Q: The target is alkyl hydroperoxide reductase subunit C: MRSVFIIDPNKKVRLTITYPASTGRNFAEVLRVLDSLQLTDEHKLATPVNWQDGDDCIIVPAVSNEEAKTLFPEGWDEQKPYLRLVKQPKRS

The starting nanobody, numbered sequentially, is: EVQLVESGGGLVQAGESLRLSCAASGSSISDYLVGWYRQPPGKQREGVAAIYTRGSTKYAESVKGRFAISKANAKNTVYLQMNSLRPEDTAVYYCKVVDYYIGYWGQGTQVTVSS

In silico complex, binder last:
């Protein structure tokens, strides 16, 4: 068994991936998770399933529609009440 | 786990300024999206300003150029500087912090602007 850990600057483990000994690691996946963590830490969005850097993001449930009007004045795509999609914000 | 206490509200005349403070305890504000919201009499709560973890800001159109959100991470405090106040800015002002799926509200501070 082999494991990959992502540990943030505050010494918190953010991801663990454990592989069978016969399976090589996928470093592109590690980098994809890093992109998601940096984005979501900064903007408090979520990334949907199969997200790649540049794809739309999810407005989290803790942000109501009234609050979202200020945060996302360009609007969002509400596919379901719990699934509101916005364009990925630019990194700062 | 996070407690927020707003302060700095009061009664002022139109054209004057106030600075609201939101003091946080229990966690560092550097980890949160922080916002100011207000509820005018008889109306729904609305967004005023927000500051992201790296310091970028957003404002409601009605307050752009008059209000400024800022934070002092060392003091664990977020501020709203409100200049050129108008009677329509009269509301209870709340701060809120957001960390993914968790949000925390303060209890609010009243701002009343008379003509």
């Amino acid at each position: 068994m082999r494991s990959v850990f992502i540990i943030d600057p505050n010494k918190k483990v953010r991801l663990t991936i454990t592989y069978p000994a016969s399976t090589g690691r996928n470093f592109a996946e590690v980098l994809r998770v890093l992109d998601s963590l940096q984005l979501t830490d900064e903007h408090k969005l979520a990334t949907p399933v199969n997200w790649q850097d540049g794809d739309d993001c999810i407005i989290v449930p803790a942000v109501s529609n009234e609050e979202a009007k200020t945060l996302f004045p360009e609007g969002w795509d509400e596919q379901k009440p719990y699934l509101r999609l916005v364009k990925q914000p630019k990194r700062s | 786990e996070v407690q927020l206490v707003e302060s700095g509200g009061g009664l002022v005349q139109a054209g004057e300024s106030l600075r609201l403070s939101c003091a946080a305890s229990g966690s560092s504000i550097s980890d949160y999206l922080v916002g100011w919201y207000r509820q005018p009499p008889g109306k729904q709560r609305e967004g005023v300003a927000a500051i992201y973890t790296r310091g970028s800001t957003k404002y409601a159109e009605s307050v752009k150029g008059r209000f400024a959100i800022s934070k002092a991470n060392a003091k664990n405090t977020v501020y709203l500087q409100m200049n050129s106040l108008r009677p329509e800015d009269t509301a209870v002002y709340y701060c809120k912090v957001v960390d993914y799926y968790i949000g925390y509200w303060g209890q609010g501070t009243q701002v009343t602007v008379s003509s």

A: All structures and outcomes here are computed predictions, plausible but not confirmed by measurement.

Q: The first candidate is Ala50Tyr, in the binder's CDR2, where alanine only grazes the target's Leu71. What happens?

A: Predicted binding is weaker, and no reliable binding pose emerges. There may be too little room for a ring. The starting design stays.

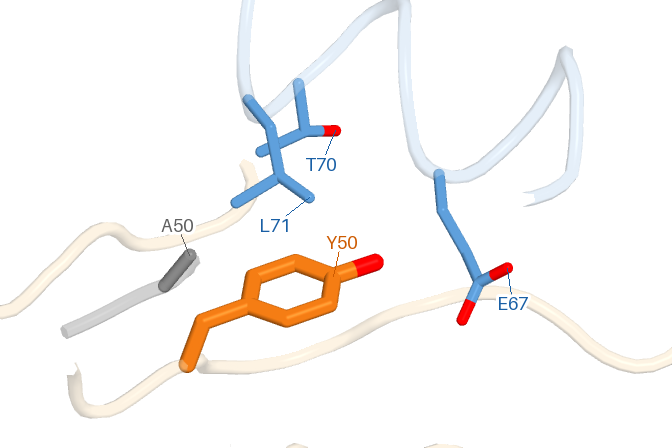
Ala50Tyr near target Glu67, Thr70 and Leu71, with the old side chain gray, the new one orange and target residues blue. Dashes in these pictures mark polar contacts in a single prediction; some don't hold up in repeat predictions, and the text doesn't count them.

Q: What about Thr53Pro? This CDR2 threonine rests against the target's Glu42 and hydrogen-bonds to the backbone of Asp41 and Glu42.

A: The modelled interaction gets stronger, making this the best design so far. Proline keeps only the packing, and binder Asp99 loses its salt bridge to target Lys44, but binder Arg54 gains a hydrogen bond from its backbone to Glu42. Proline may stiffen the loop in a useful shape.

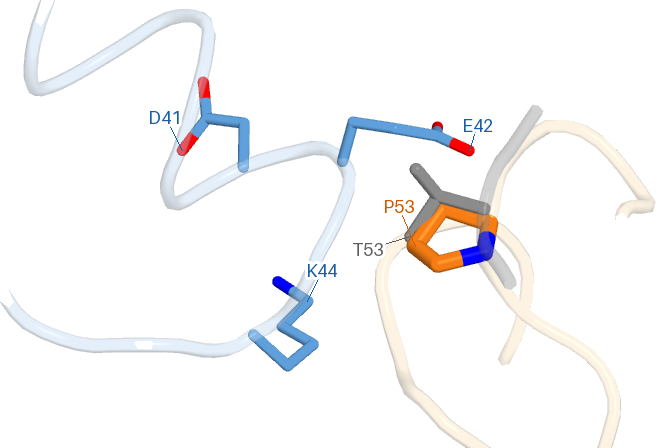
Thr53Pro with target Asp41, Glu42 and Lys44.

Q: Next come Leu33Tyr, Arg54Gly and Lys58Arg together. On the target, CDR1's Leu33 touches Lys44, Arg54 hydrogen-bonds and forms a salt bridge with Glu42, and CDR2's Lys58 touches Leu71.

A: These swaps are predicted to destabilize the complex greatly and are dropped. The model cannot place the binder confidently. Tyrosine may crowd the interface and glycine removes a charge partner, but their effects cannot be separated.

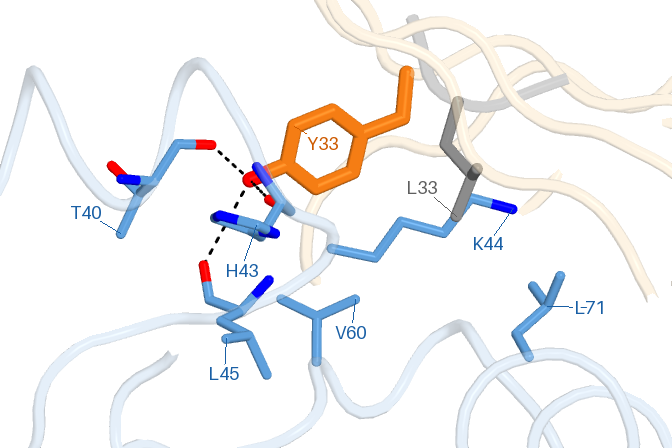
Leu33Tyr with target Thr40, His43, Lys44, Leu45, Val60 and Leu71.

Q: And Tyr52Trp, where the CDR2 tyrosine lies against the target's His43?

A: It is predicted to be neutral, so tyrosine stays. Tryptophan keeps that contact, hydrogen-bonds to the His43 backbone and reaches target Leu71. Either ring seems to fit, and the added contacts bring no evident gain.

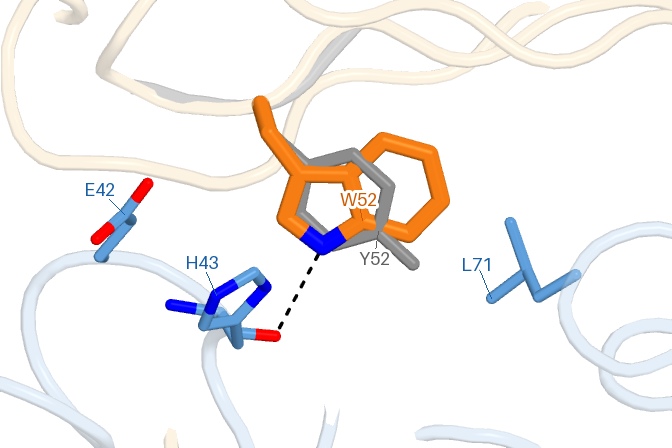
Tyr52Trp with target Glu42, His43 and Leu71.

Q: How does Tyr32Met fare? This CDR1 tyrosine just brushes the target's Lys44.

A: Predicted binding is stronger, and the swap is kept. Methionine is equally peripheral, but CDR3 changes: Asp99 regains its salt bridge to Lys44 and Tyr101 meets target Val60, while Tyr100 stops packing against target Ala46, Val60 and Pro61. The benefit is probably indirect, through how the loops settle.

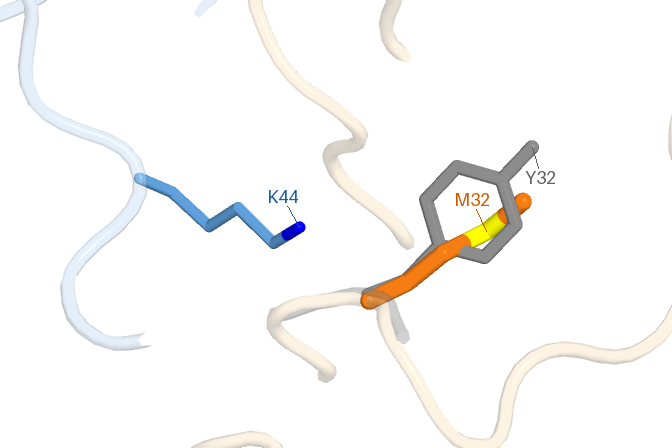
Tyr32Met beside target Lys44.

Q: Now take Met32Arg, Pro53Tyr and Arg54Phe. Met32 skims the target's Lys44, while Pro53 and Arg54 both contact its Glu42.

A: The combination is expected to hurt badly and is set aside. The binder shifts, taking Tyr53 toward target Asp8, Arg14 and Asp41, and Phe54 toward Asp8, Pro9, Asn10 and Asp41. Arg32 finds no steady partner. The new contacts apparently cannot replace the hold on Glu42, though no single swap can be blamed.

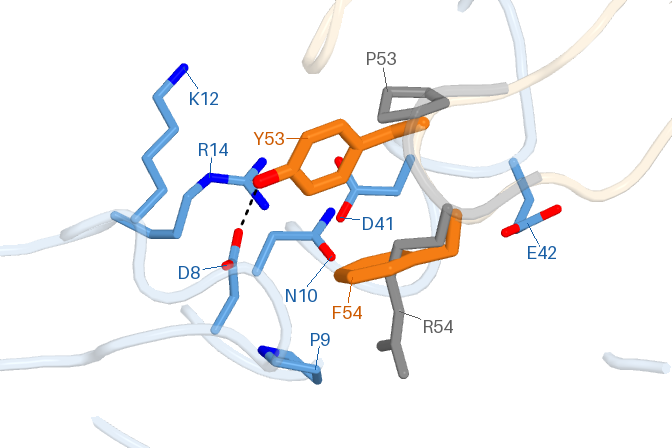
Arg54Phe and Pro53Tyr, with the old binder overlaid on the new pose, near target Asp8, Pro9, Asn10, Lys12, Arg14, Asp41 and Glu42.

Q: What of Arg54Pro alone? The arginine lies against the target's Glu42 and hydrogen-bonds to it through its own backbone.

A: The modelled interaction gets much weaker, so arginine stays. Proline still touches Glu42, but binder Tyr52 and Pro53 lose their packing there, and Leu33 leaves target Leu71. Proline has neither a backbone NH to donate nor a positive charge, which likely matters beside this glutamate.

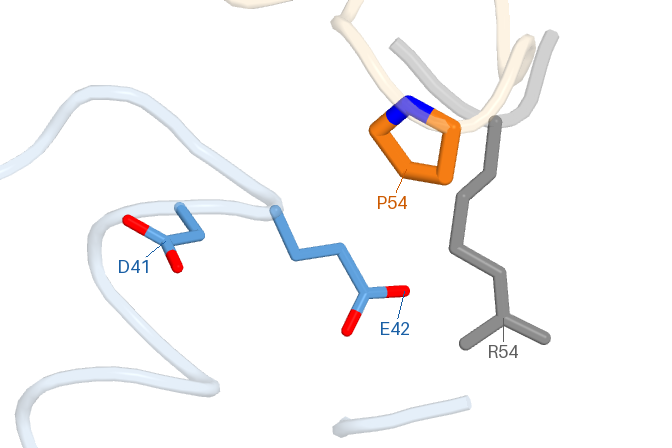
Arg54Pro with target Asp41 and Glu42.

Q: Consider Met32Tyr, Lys58Arg and, in CDR3, Ile102Thr. The old residues make only glancing target contacts: with Lys44, with Thr70 and Leu71, and with Ala62, respectively.

A: Together they are predicted to be deleterious and are not kept. Arg58 settles against Leu71, the other two remain marginal, and binder Tyr101 loses target Val60. Undoing the earlier gain at position 32 is a plausible cause, though it is not isolated here.

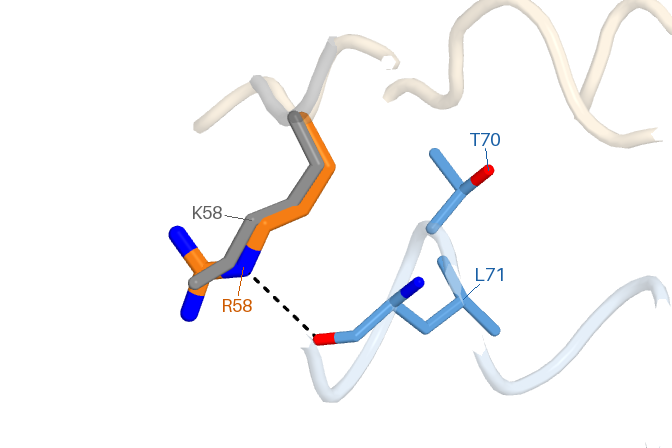
Lys58Arg with target Thr70 and Leu71.

Q: And Ile102Thr by itself, at that light contact with the target's Ala62?

A: Predicted binding is about the same, and isoleucine stays. Threonine also only grazes Ala62, so this position probably contributes little directly.

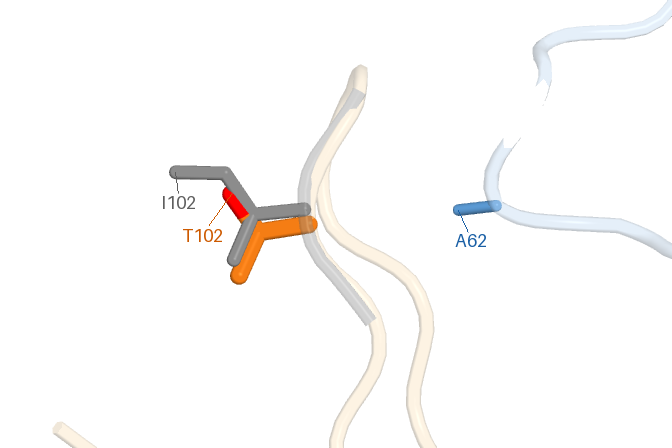
Ile102Thr beside target Ala62.

Q: What does Tyr101Phe do? This CDR3 ring sits on the target's Val60 and Pro61.

A: The modelled interaction is essentially unchanged, so the best design so far stands. Phenylalanine keeps both contacts and adds target Ala46. This nonpolar patch seems to have no need of the hydroxyl.

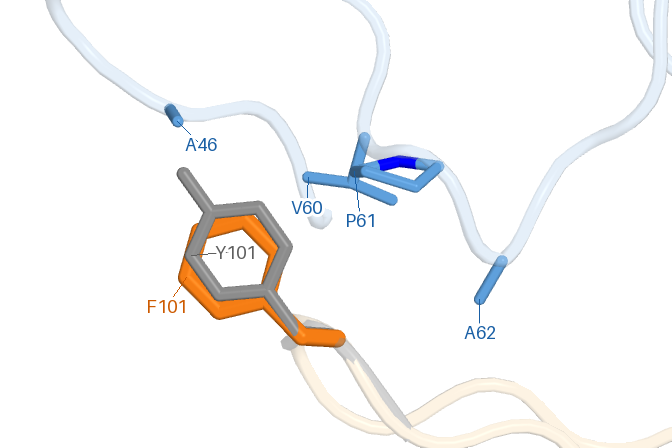
Tyr101Phe with target Ala46, Val60, Pro61 and Ala62.

Q: Suppose Tyr100His joins Tyr101Phe and Ile102Thr. On the target, Tyr100 lightly touches Lys44, Leu45, Val60 and Ala62, Tyr101 covers Val60 and Pro61, and Ile102 brushes Ala62.

A: This candidate is predicted to stabilize the complex and becomes the best design so far. His100 packs against target Asp41, Phe101 covers Ala46, Val60 and Pro61, and Thr102 stays peripheral. A smaller polar ring may suit the aspartate. The other two swaps look neutral individually, which points to histidine, but it may depend on them.

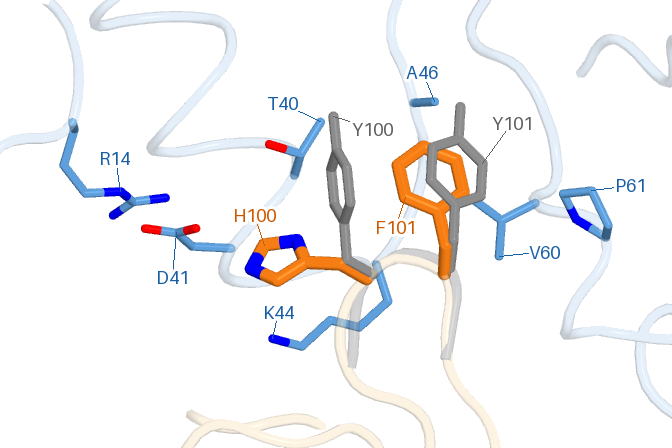
Tyr100His and Tyr101Phe with target Arg14, Thr40, Asp41, Lys44, Ala46, Val60 and Pro61.

Q: How about Tyr52Leu, Arg54Met and Tyr59Arg in CDR2? Tyr52 touches the target's Glu42 and His43, Arg54 has its hydrogen bond and salt bridge to Glu42, and Tyr59 skims Thr70.

A: Predicted binding is far weaker, with no dependable pose, and the swaps are dropped. Losing both a ring and a positive charge around Glu42 could explain it, though the individual effects are unknown.

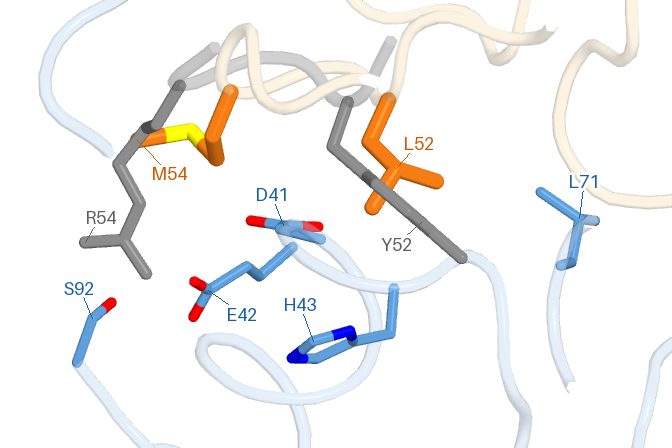
Tyr52Leu and Arg54Met with target Asp41, Glu42, His43, Leu71 and Ser92.

Q: What follows from Leu33Ser, where the leucine touches the target's Lys44 and Leu71?

A: It is expected to hurt severely, so leucine stays. No convincing placement is found. Small, polar serine presumably cannot fill the space between Leu71 and the lysine's hydrocarbon stem.

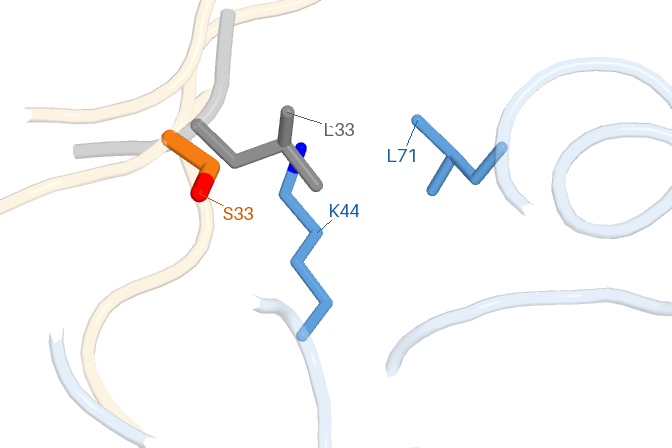
Leu33Ser with target Lys44 and Leu71.

Q: Another candidate combines Arg54Phe, Lys96Ile and Thr102Ile. Arg54 pairs with the target's Glu42. CDR3's Lys96 forms a salt bridge with target Glu67 and hydrogen-bonds to the Ala62 backbone, while Thr102 grazes Ala62.

A: The trio is predicted to be strongly deleterious and is discarded. The pose becomes uncertain. Replacing two salt-bridging residues with hydrophobic ones is the likely cause, since position 102 seems tolerant.

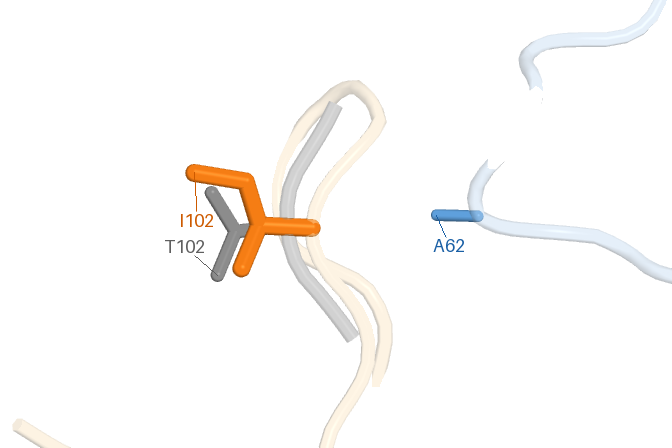
Thr102Ile beside target Ala62, with the variant overlaid on the earlier design's pose.

Q: And Lys58Arg with His100Tyr and Phe101Tyr? On the target, Lys58 brushes Thr70, Leu71 and Pro73, His100 touches Asp41, and Phe101 covers Ala46, Val60 and Pro61.

A: The modelled interaction gets weaker, so none is kept. Arg58 remains marginal and Tyr101 holds the same patch. Tyr100 hydrogen-bonds to target Arg14 and Asp41 and packs against Thr40 and Asp41. These richer contacts do not explain the decline.

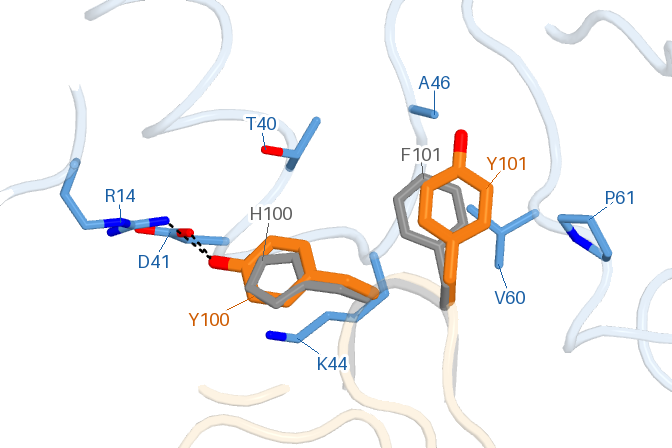
His100Tyr and Phe101Tyr with target Arg14, Thr40, Asp41, Lys44, Ala46, Val60 and Pro61.

Q: What about Leu33Ala, again at the contact with the target's Lys44 and Leu71?

A: Predicted binding is much weaker, without a trustworthy pose, and leucine stays. Alanine is nonpolar yet fares poorly like serine, suggesting that size matters here.

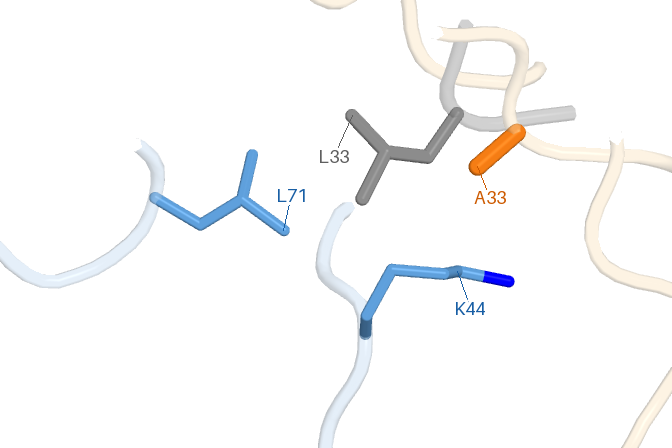
Leu33Ala with target Lys44 and Leu71.

Q: Which design is best overall?

A: The one carrying Tyr32Met, Thr53Pro, Tyr100His, Tyr101Phe and Ile102Thr. Its predicted binding is far stronger than the starting design's, with moderate confidence in the interface.

Its sequence is: EVQLVESGGGLVQAGESLRLSCAASGSSISDMLVGWYRQPPGKQREGVAAIYPRGSTKYAESVKGRFAISKANAKNTVYLQMNSLRPEDTAVYYCKVVDHFTGYWGQGTQVTVSS

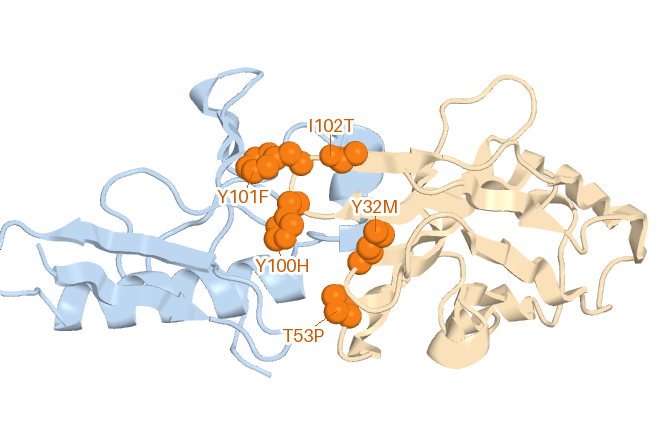
The final complex, with the target pale blue, the binder pale orange and the changed side chains as orange spheres.

Q: What does this target want from a binder?

A: The predictions favor complementary charges: binder Arg54 against target Glu42, Lys96 against Glu67, and Asp99 against Lys44, although the last two are never swapped alone. They favor Leu33 between target Lys44 and Leu71, an aromatic at 52 against His43, and another at 101 over Ala46, Val60 and Pro61. Pro53 and Met32 probably help by shaping the loops, and His100 by target Asp41 is favored alongside Phe101 and Thr102. Binder Asp31, Tyr37, Gly47, Val98 and Trp105 also contact the target, but their alternatives are unexplored.

The predictions argue against shrinking Leu33, putting a large ring at 50, or replacing Arg54, since every candidate that does so fares worse. Extra contacts alone are no assurance of stronger predicted binding.